Client: Which surface of the target, phosphomannomutase, does this minibinder cover?

Target sequence: MENHKRTLLLFDVDGTLTASRQNLVAFMGDEKLQSLINFALGYLSNLTLPCKRGTFVEFRNGMINFCPVGRSCSQAERQQFSDLDQKEHIREEMVKHLREKFTADGWEFSIGGQISIDAFPIGWDKRYCLQYLEKDFDTIHFFGDKVEKGGNDHEIYSDPRTIGHRVMNPPDTKKQVLELLSQNGITL

Starting binder: MSKNITFGFNPDPNKITYYLVDPDGEWKKLDKDGKLTKIDSSEVPEEDRKAILDFLEEIGVLR

Computed backbone of the complex, before any changes:
């Protein structure tokens, strides 16, 4: 059997090969968004925490961020919540309730960072595939356009299992791929 | 001379489905359980298949 290294060039199509048409509000619709947000706010209103500040719900590119202590908290308040959460599993319990109510609506949830929960459409966190692909490929390059925090490409672009490439539009994707192929001695 | 390079695509941003295409034109599908299976390209929705093939042809990979 051959021992050659196997390289995968991994692409989204929407926004990377074609003009982007993805939009969280347009995709989920205001009714589903409001239902989720109202439930999360109700849930958070019943939590007793060492403190609560502001910005409990924040729209980001490709996701909604829920933060029990509030994103306006200080660094010390952030650490206080994080330490408590490690012992009390506050976010883990909230995610359990969110999944029970909203998975059927097409929502997925993850615990990210120290103080928040991210909500995004099922399938928009592309890191899930890496656990399988890394078994078959020695090097994985990822090409995506929504790589900013809150974008659906951010986590896979930033993941240490990929070499991330930010592309601006379909012509840029072609340019970067041709450069990569040239660097690997591939003449087309 | 596209030796050990494979191209992977996730055309539907709402699904954990990837299509892999190698330089010999073989297609595989990665489902959400991590199973890679050989497929015929006709199993890929037409619009997605067209976008993938147009890209691969434009960069000179498929011949």

Consultant: It covers the target strand from Arg6 to Asp12, pairing with it through backbone hydrogen bonds. The binder's helix lies against target Leu17 and Val177 on one side, and its other strands meet target Leu133 and Phe137 on the other. Every structure and outcome here is computed, with nothing measured in a lab.

Client: Would phenylalanine 7 to asparagine, with leucine 36 to phenylalanine, be worth keeping?

Consultant: No, predicted binding declines. Binder Phe7 rests on target Leu9 and Phe11, while Asn7 keeps only Phe11. Binder Phe36 gains target Leu133, which may not offset putting a polar amide among hydrophobic residues.

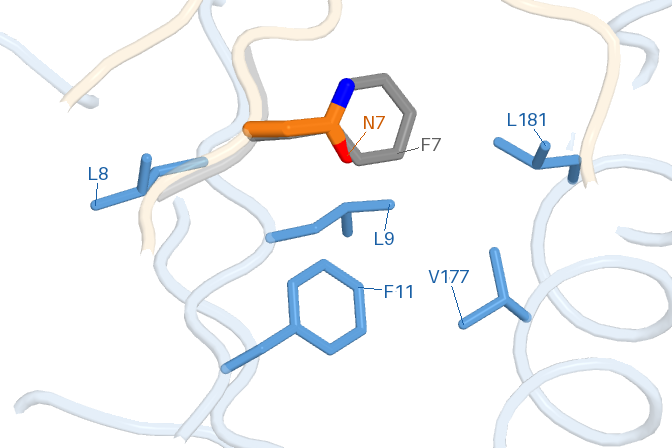
Phenylalanine 7 to asparagine, with the old side chain gray, the new one orange, and target residues including Leu9 and Phe11 blue. These views use one predicted model apiece and draw its polar contacts as dashes; the discussion ignores those that don't recur across predictions.

Client: Would phenylalanine 9 to arginine and proline 13 to alanine leave binding intact?

Consultant: They make predicted binding far worse. Binder Phe9 nestles against target Phe11, Val13 and Leu17; Arg9 only grazes the first two. Binder position 13 loses target Gln22, and the pose shifts. Charge probably suits that greasy patch poorly.

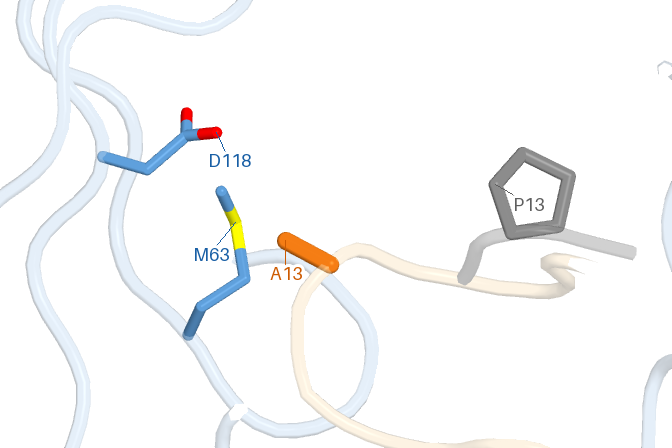
Proline 13 to alanine, with the old binder laid onto the new pose, and target Met63 and Asp118.

Client: With isoleucine 5 to leucine and asparagine 10 to glutamate, is the complex more or less stable?

Consultant: About equally stable, as modelled. Binder position 5 trades target Ile186 for Thr7. Binder Glu10 forms a salt bridge with target Lys126 but sits near target Asp12, so attraction and repulsion may cancel.

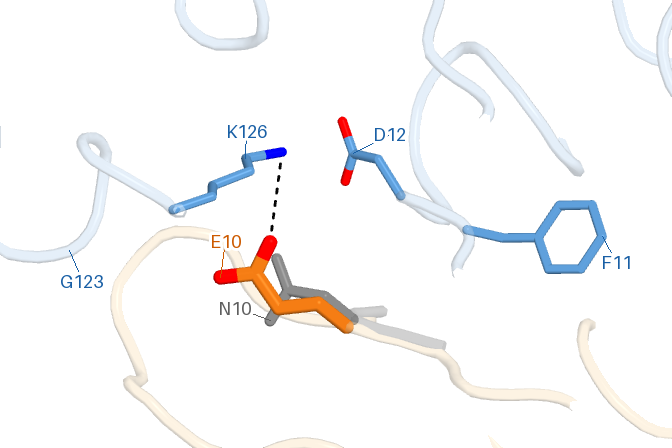
Asparagine 10 to glutamate, with target Asp12 and Lys126.

Client: Are asparagine 10 to lysine and aspartate 33 to glutamate worth adopting?

Consultant: Not especially; predicted binding barely changes, and the start remains the running best. Binder Lys10 keeps its backbone pairing and adds target Val13, Gly123 and Lys126, while position 33 still only brushes target Tyr132. Binder position 10 seems to tolerate either charge.

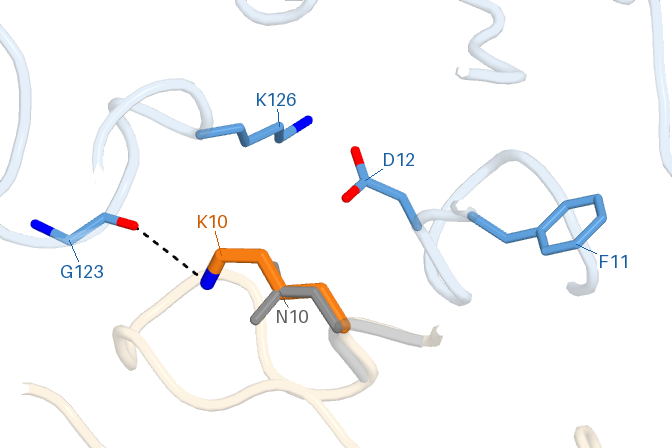
Asparagine 10 to lysine, with target Gly123 and Lys126.

Client: Should I expect threonine 17 to glutamate and valine 61 to alanine to change binding?

Consultant: Yes, for the better in the prediction, making this the running best. Binder position 17 has no lasting contact either way, and Ala61 largely withdraws from target Leu188. Binder Phe7 now reaches that leucine, and binder Asn10 and Tyr18 gain target Trp124. The smaller alanine may allow repacking, but neither substitution is isolated.

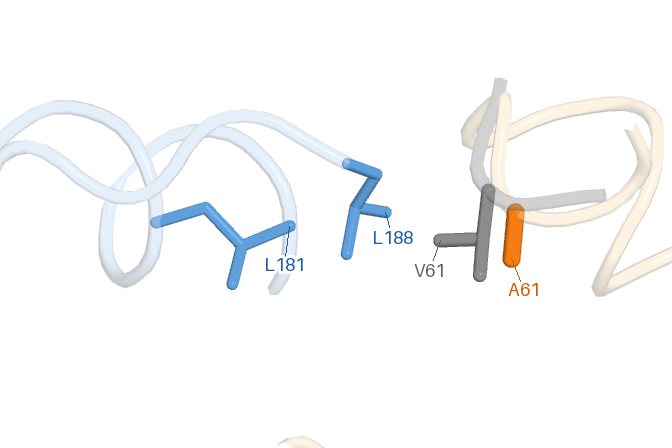
Valine 61 to alanine, with target Leu181 and Leu188.

Client: How stable is the complex with phenylalanine 7 to tryptophan and lysine 32 to arginine?

Consultant: Less stable than the running best, by prediction. Binder Trp7 adds target Phe11 and Val177, and Arg32 keeps the backbone bond to target Tyr128. However, binder Asn10, Ile16 and Tyr18 lose their packing against target Trp124, perhaps because the bigger ring disturbs the fit.

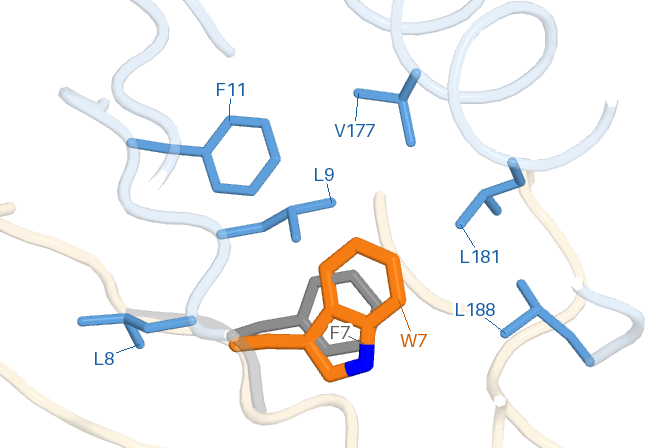
Phenylalanine 7 to tryptophan, with target Leu9, Phe11 and Val177.

Client: Would you keep proline 13 to methionine and phenylalanine 55 to asparagine?

Consultant: No, computed binding weakens. Binder Phe55 spans target Phe11, Leu17, Thr173 and Val177; small, polar Asn55 reaches only Leu17, a likely cost. Binder Met13 also exchanges a backbone bond to target Trp124 for contact with Asp14.

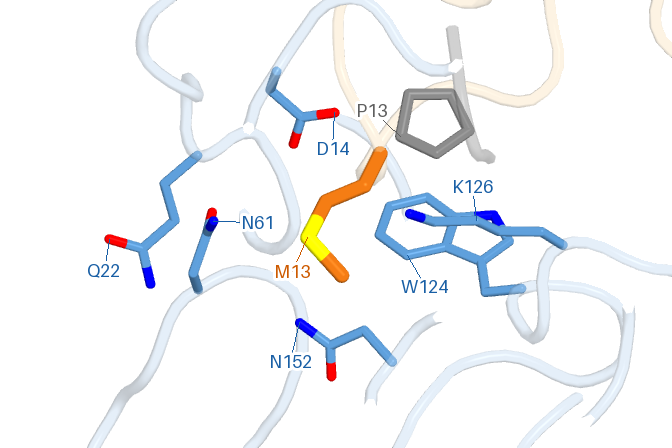
Proline 13 to methionine, with target Asp14 and Trp124.

Client: Do threonine 6 to valine and isoleucine 16 to tyrosine alter binding?

Consultant: For the worse, as predicted. Binder Val6 retains threonine's contacts, whereas position 16 moves from target Trp124 to Gly123, suggesting that the bulky tyrosine fits less well there.

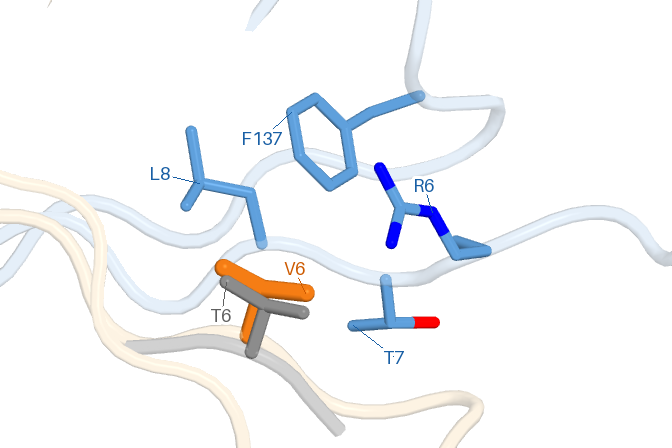
Threonine 6 to valine, with target Leu8 and Phe137.

Client: Would glutamate 47 to tryptophan and phenylalanine 55 to leucine raise or lower stability?

Consultant: Modelled stability stays about level. Binder Trp47 replaces a salt bridge to target Arg21 with packing against Thr18 and Arg21. Binder Leu55 still covers target Phe11 and Leu17, so a sizeable hydrophobic side chain may suffice.

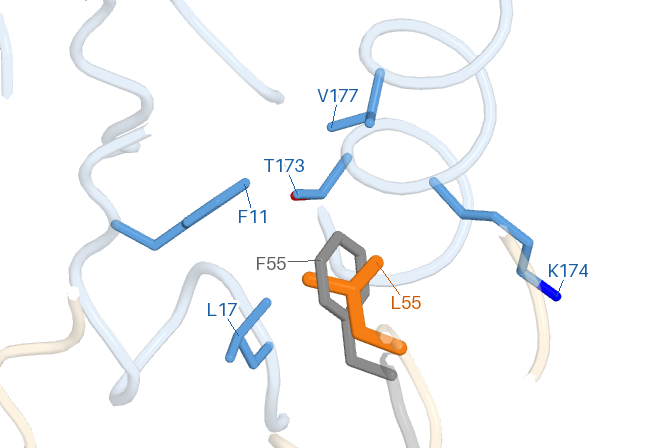
Phenylalanine 55 to leucine, with target Phe11, Leu17 and Lys174.

Client: Is there value in serine 2 to histidine and asparagine 4 to aspartate?

Consultant: Little; expected binding hardly moves. Binder position 2 still makes no firm contact, and Asp4 preserves the bond to target Thr7, which uses only backbone atoms.

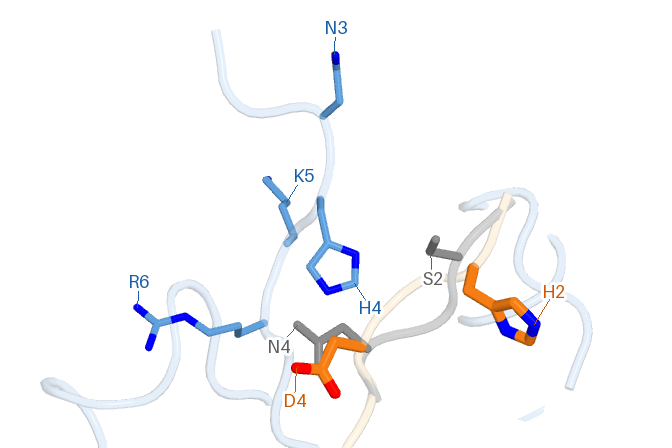
Asparagine 4 to aspartate and serine 2 to histidine, with target Lys5 and Arg6.

Client: Does binding stay intact with glutamate 58 to serine and isoleucine 59 to phenylalanine?

Consultant: No, it is predicted to worsen. Both binder positions keep their partners and add contact with target Lys174, which doesn't explain the decline. Farther away, binder Asn10 and Ile16 lose target Trp124.

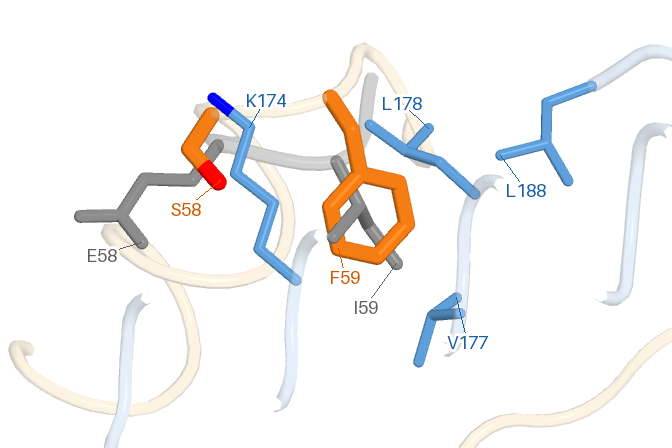
Isoleucine 59 to phenylalanine and glutamate 58 to serine, with target Lys174, Val177 and Leu178.

Client: Is the complex more or less stable with isoleucine 52 to leucine and arginine 63 to valine?

Consultant: Less stable, as computed. Binder position 52 still skims target Val13 and Leu17, and position 63 loses a faint touch on target Leu188. Those changes explain little, though binder Phe7 also loses target Leu188, and binder Ile16 again leaves target Trp124.

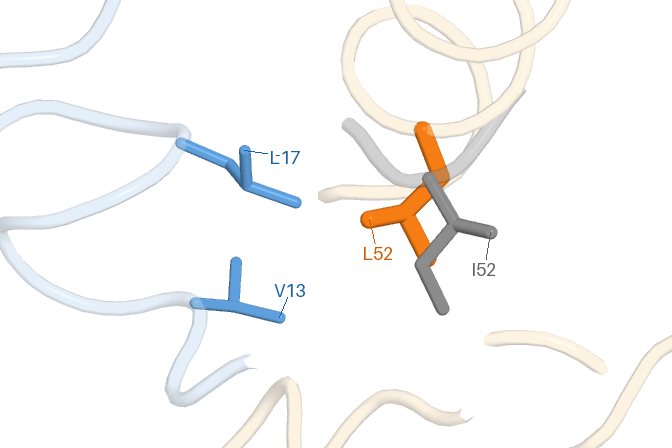
Isoleucine 52 to leucine, with target Val13 and Leu17.

Client: Should I adopt asparagine 14 to glycine and leucine 30 to isoleucine?

Consultant: No, predicted binding falls. Without a side chain, binder Gly14 gives up most contact with target Phe27. Binder Ile30 keeps target Leu133 but loses Cys129. Either loss could matter.

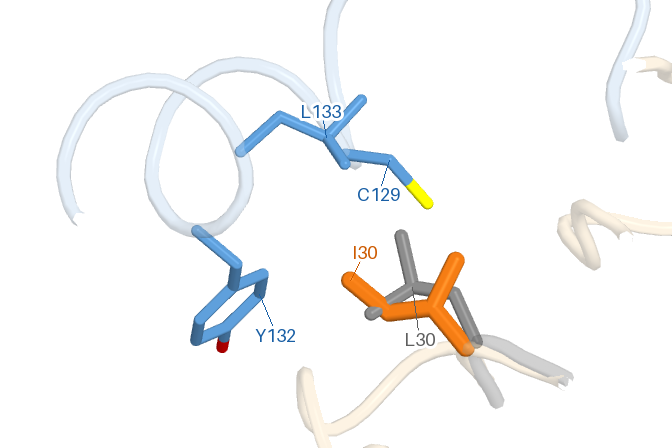
Leucine 30 to isoleucine, with target Cys129 and Leu133.

Client: Would aspartate 12 to asparagine and glutamate 58 to proline change binding?

Consultant: Yes, the prediction is worse. Binder position 12 loses a marginal contact with target Trp124, and Pro58 scarcely reaches target Lys174, where glutamate packs. Proline lacks a backbone amide hydrogen and may also unsettle the helix.

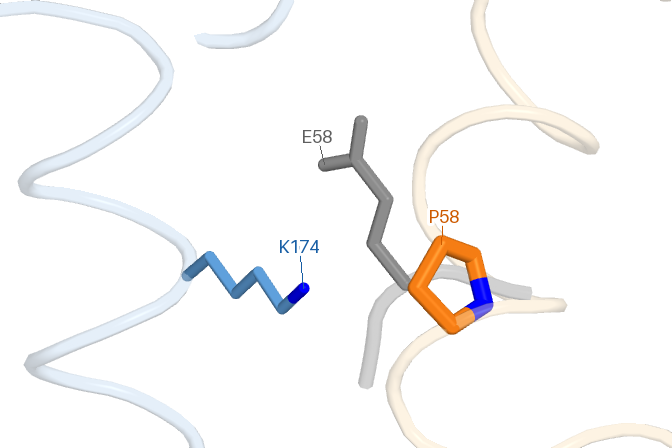
Glutamate 58 to proline, with target Lys174.

Client: What happens to stability with glycine 8 to methionine and arginine 63 to glutamate?

Consultant: It is predicted to stay about the same. Binder Met8 keeps the strand pairing and adds target Leu8 and Leu133, while Glu63 has no lasting partner. Losses elsewhere, including binder Pro13's bond to target Trp124, may offset the new packing.

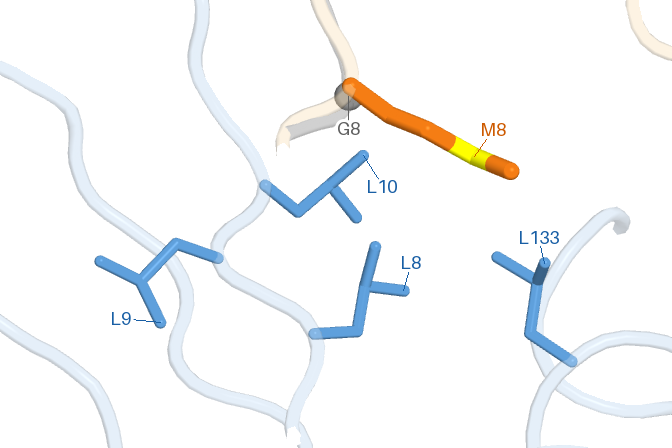
Glycine 8 to methionine, with target Leu8 and Leu133.

Client: Are methionine 1 to lysine and threonine 6 to tyrosine worth keeping?

Consultant: Yes, predicted binding improves, and both join the running best. Binder Tyr6 keeps the backbone pairing and target Leu8 and Phe137, and adds target Arg6. Binder Lys1 only brushes target Thr187, but neighbouring Ser2 gains a backbone bond to it. The broad ring or the extra bond may help; this round cannot separate them.

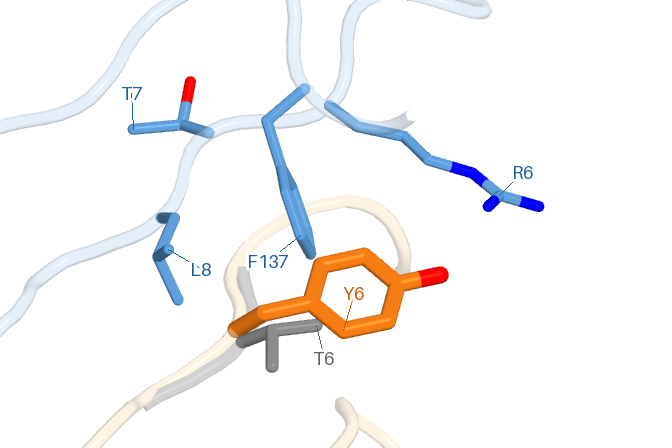
Threonine 6 to tyrosine, with target Arg6, Leu8 and Phe137.

Client: Should isoleucine 5 to leucine and phenylalanine 7 to tyrosine leave binding intact?

Consultant: Yes, essentially intact in the prediction. Both binder positions lose target Leu188, and Leu5 also loses target Ile186. Both still lie against target Leu9, so similar shapes may be enough.

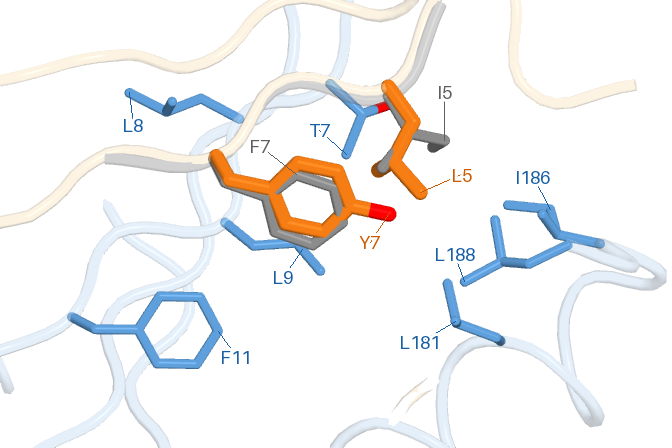
Isoleucine 5 to leucine and phenylalanine 7 to tyrosine, with target Leu9, Ile186 and Leu188.

Client: Would alanine 51 to arginine and phenylalanine 55 to alanine make the complex more or less stable?

Consultant: Far less stable, as modelled. Binder Ala55 retains only target Leu17, probably leaving a hydrophobic gap. Binder Arg51 reaches farther than alanine, forming a salt bridge with target Asp14 but approaching the like-charged target Arg21.

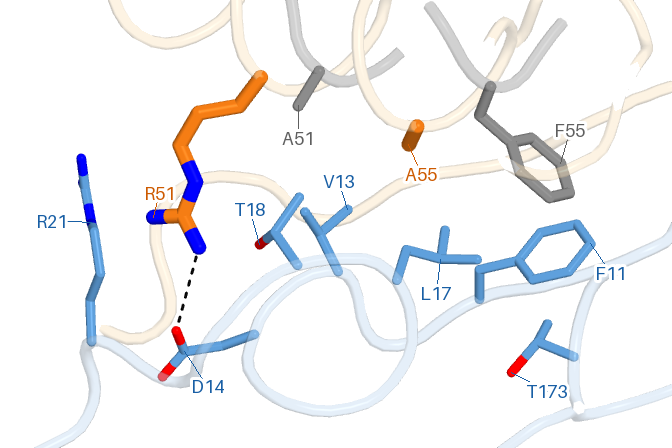
Alanine 51 to arginine and phenylalanine 55 to alanine, with target Phe11, Asp14, Leu17 and Arg21.

Client: Which design comes out best?

Consultant: The one carrying threonine 17 to glutamate, valine 61 to alanine, methionine 1 to lysine and threonine 6 to tyrosine. It is predicted to bind far better than the start, with a confidently modelled interface.

Final binder: KSKNIYFGFNPDPNKIEYYLVDPDGEWKKLDKDGKLTKIDSSEVPEEDRKAILDFLEEIGALR

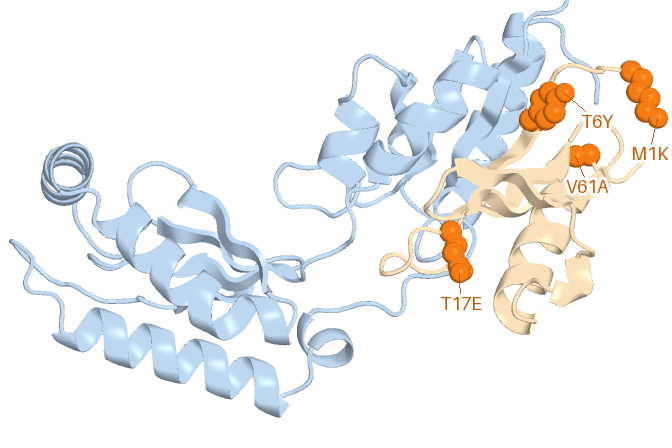
The final complex, with the target pale blue, the binder pale orange, and side chains that differ from the start as orange spheres.

Client: So what does this target want from a binder?

Consultant: The predictions favor a strand paired through binder positions 4, 6, 8 and 10 with target Thr7, Leu9 and Phe11, flanked by hydrophobic packing. In the binder, that means an aliphatic residue at 5, tyrosine at 6, phenylalanine or tyrosine at 7, phenylalanine at 9, phenylalanine or leucine at 55, and perhaps a small residue at 61. They also favor keeping binder Ile16 and Tyr18 against target Trp124.

Because the substitutions come in pairs, these preferences are inferences. The predictions argue against asparagine or tryptophan at binder position 7, arginine at 9, small or polar residues at 55, and proline at 58. Extra contacts alone promise no gain, nor does a salt bridge placed beside a like charge.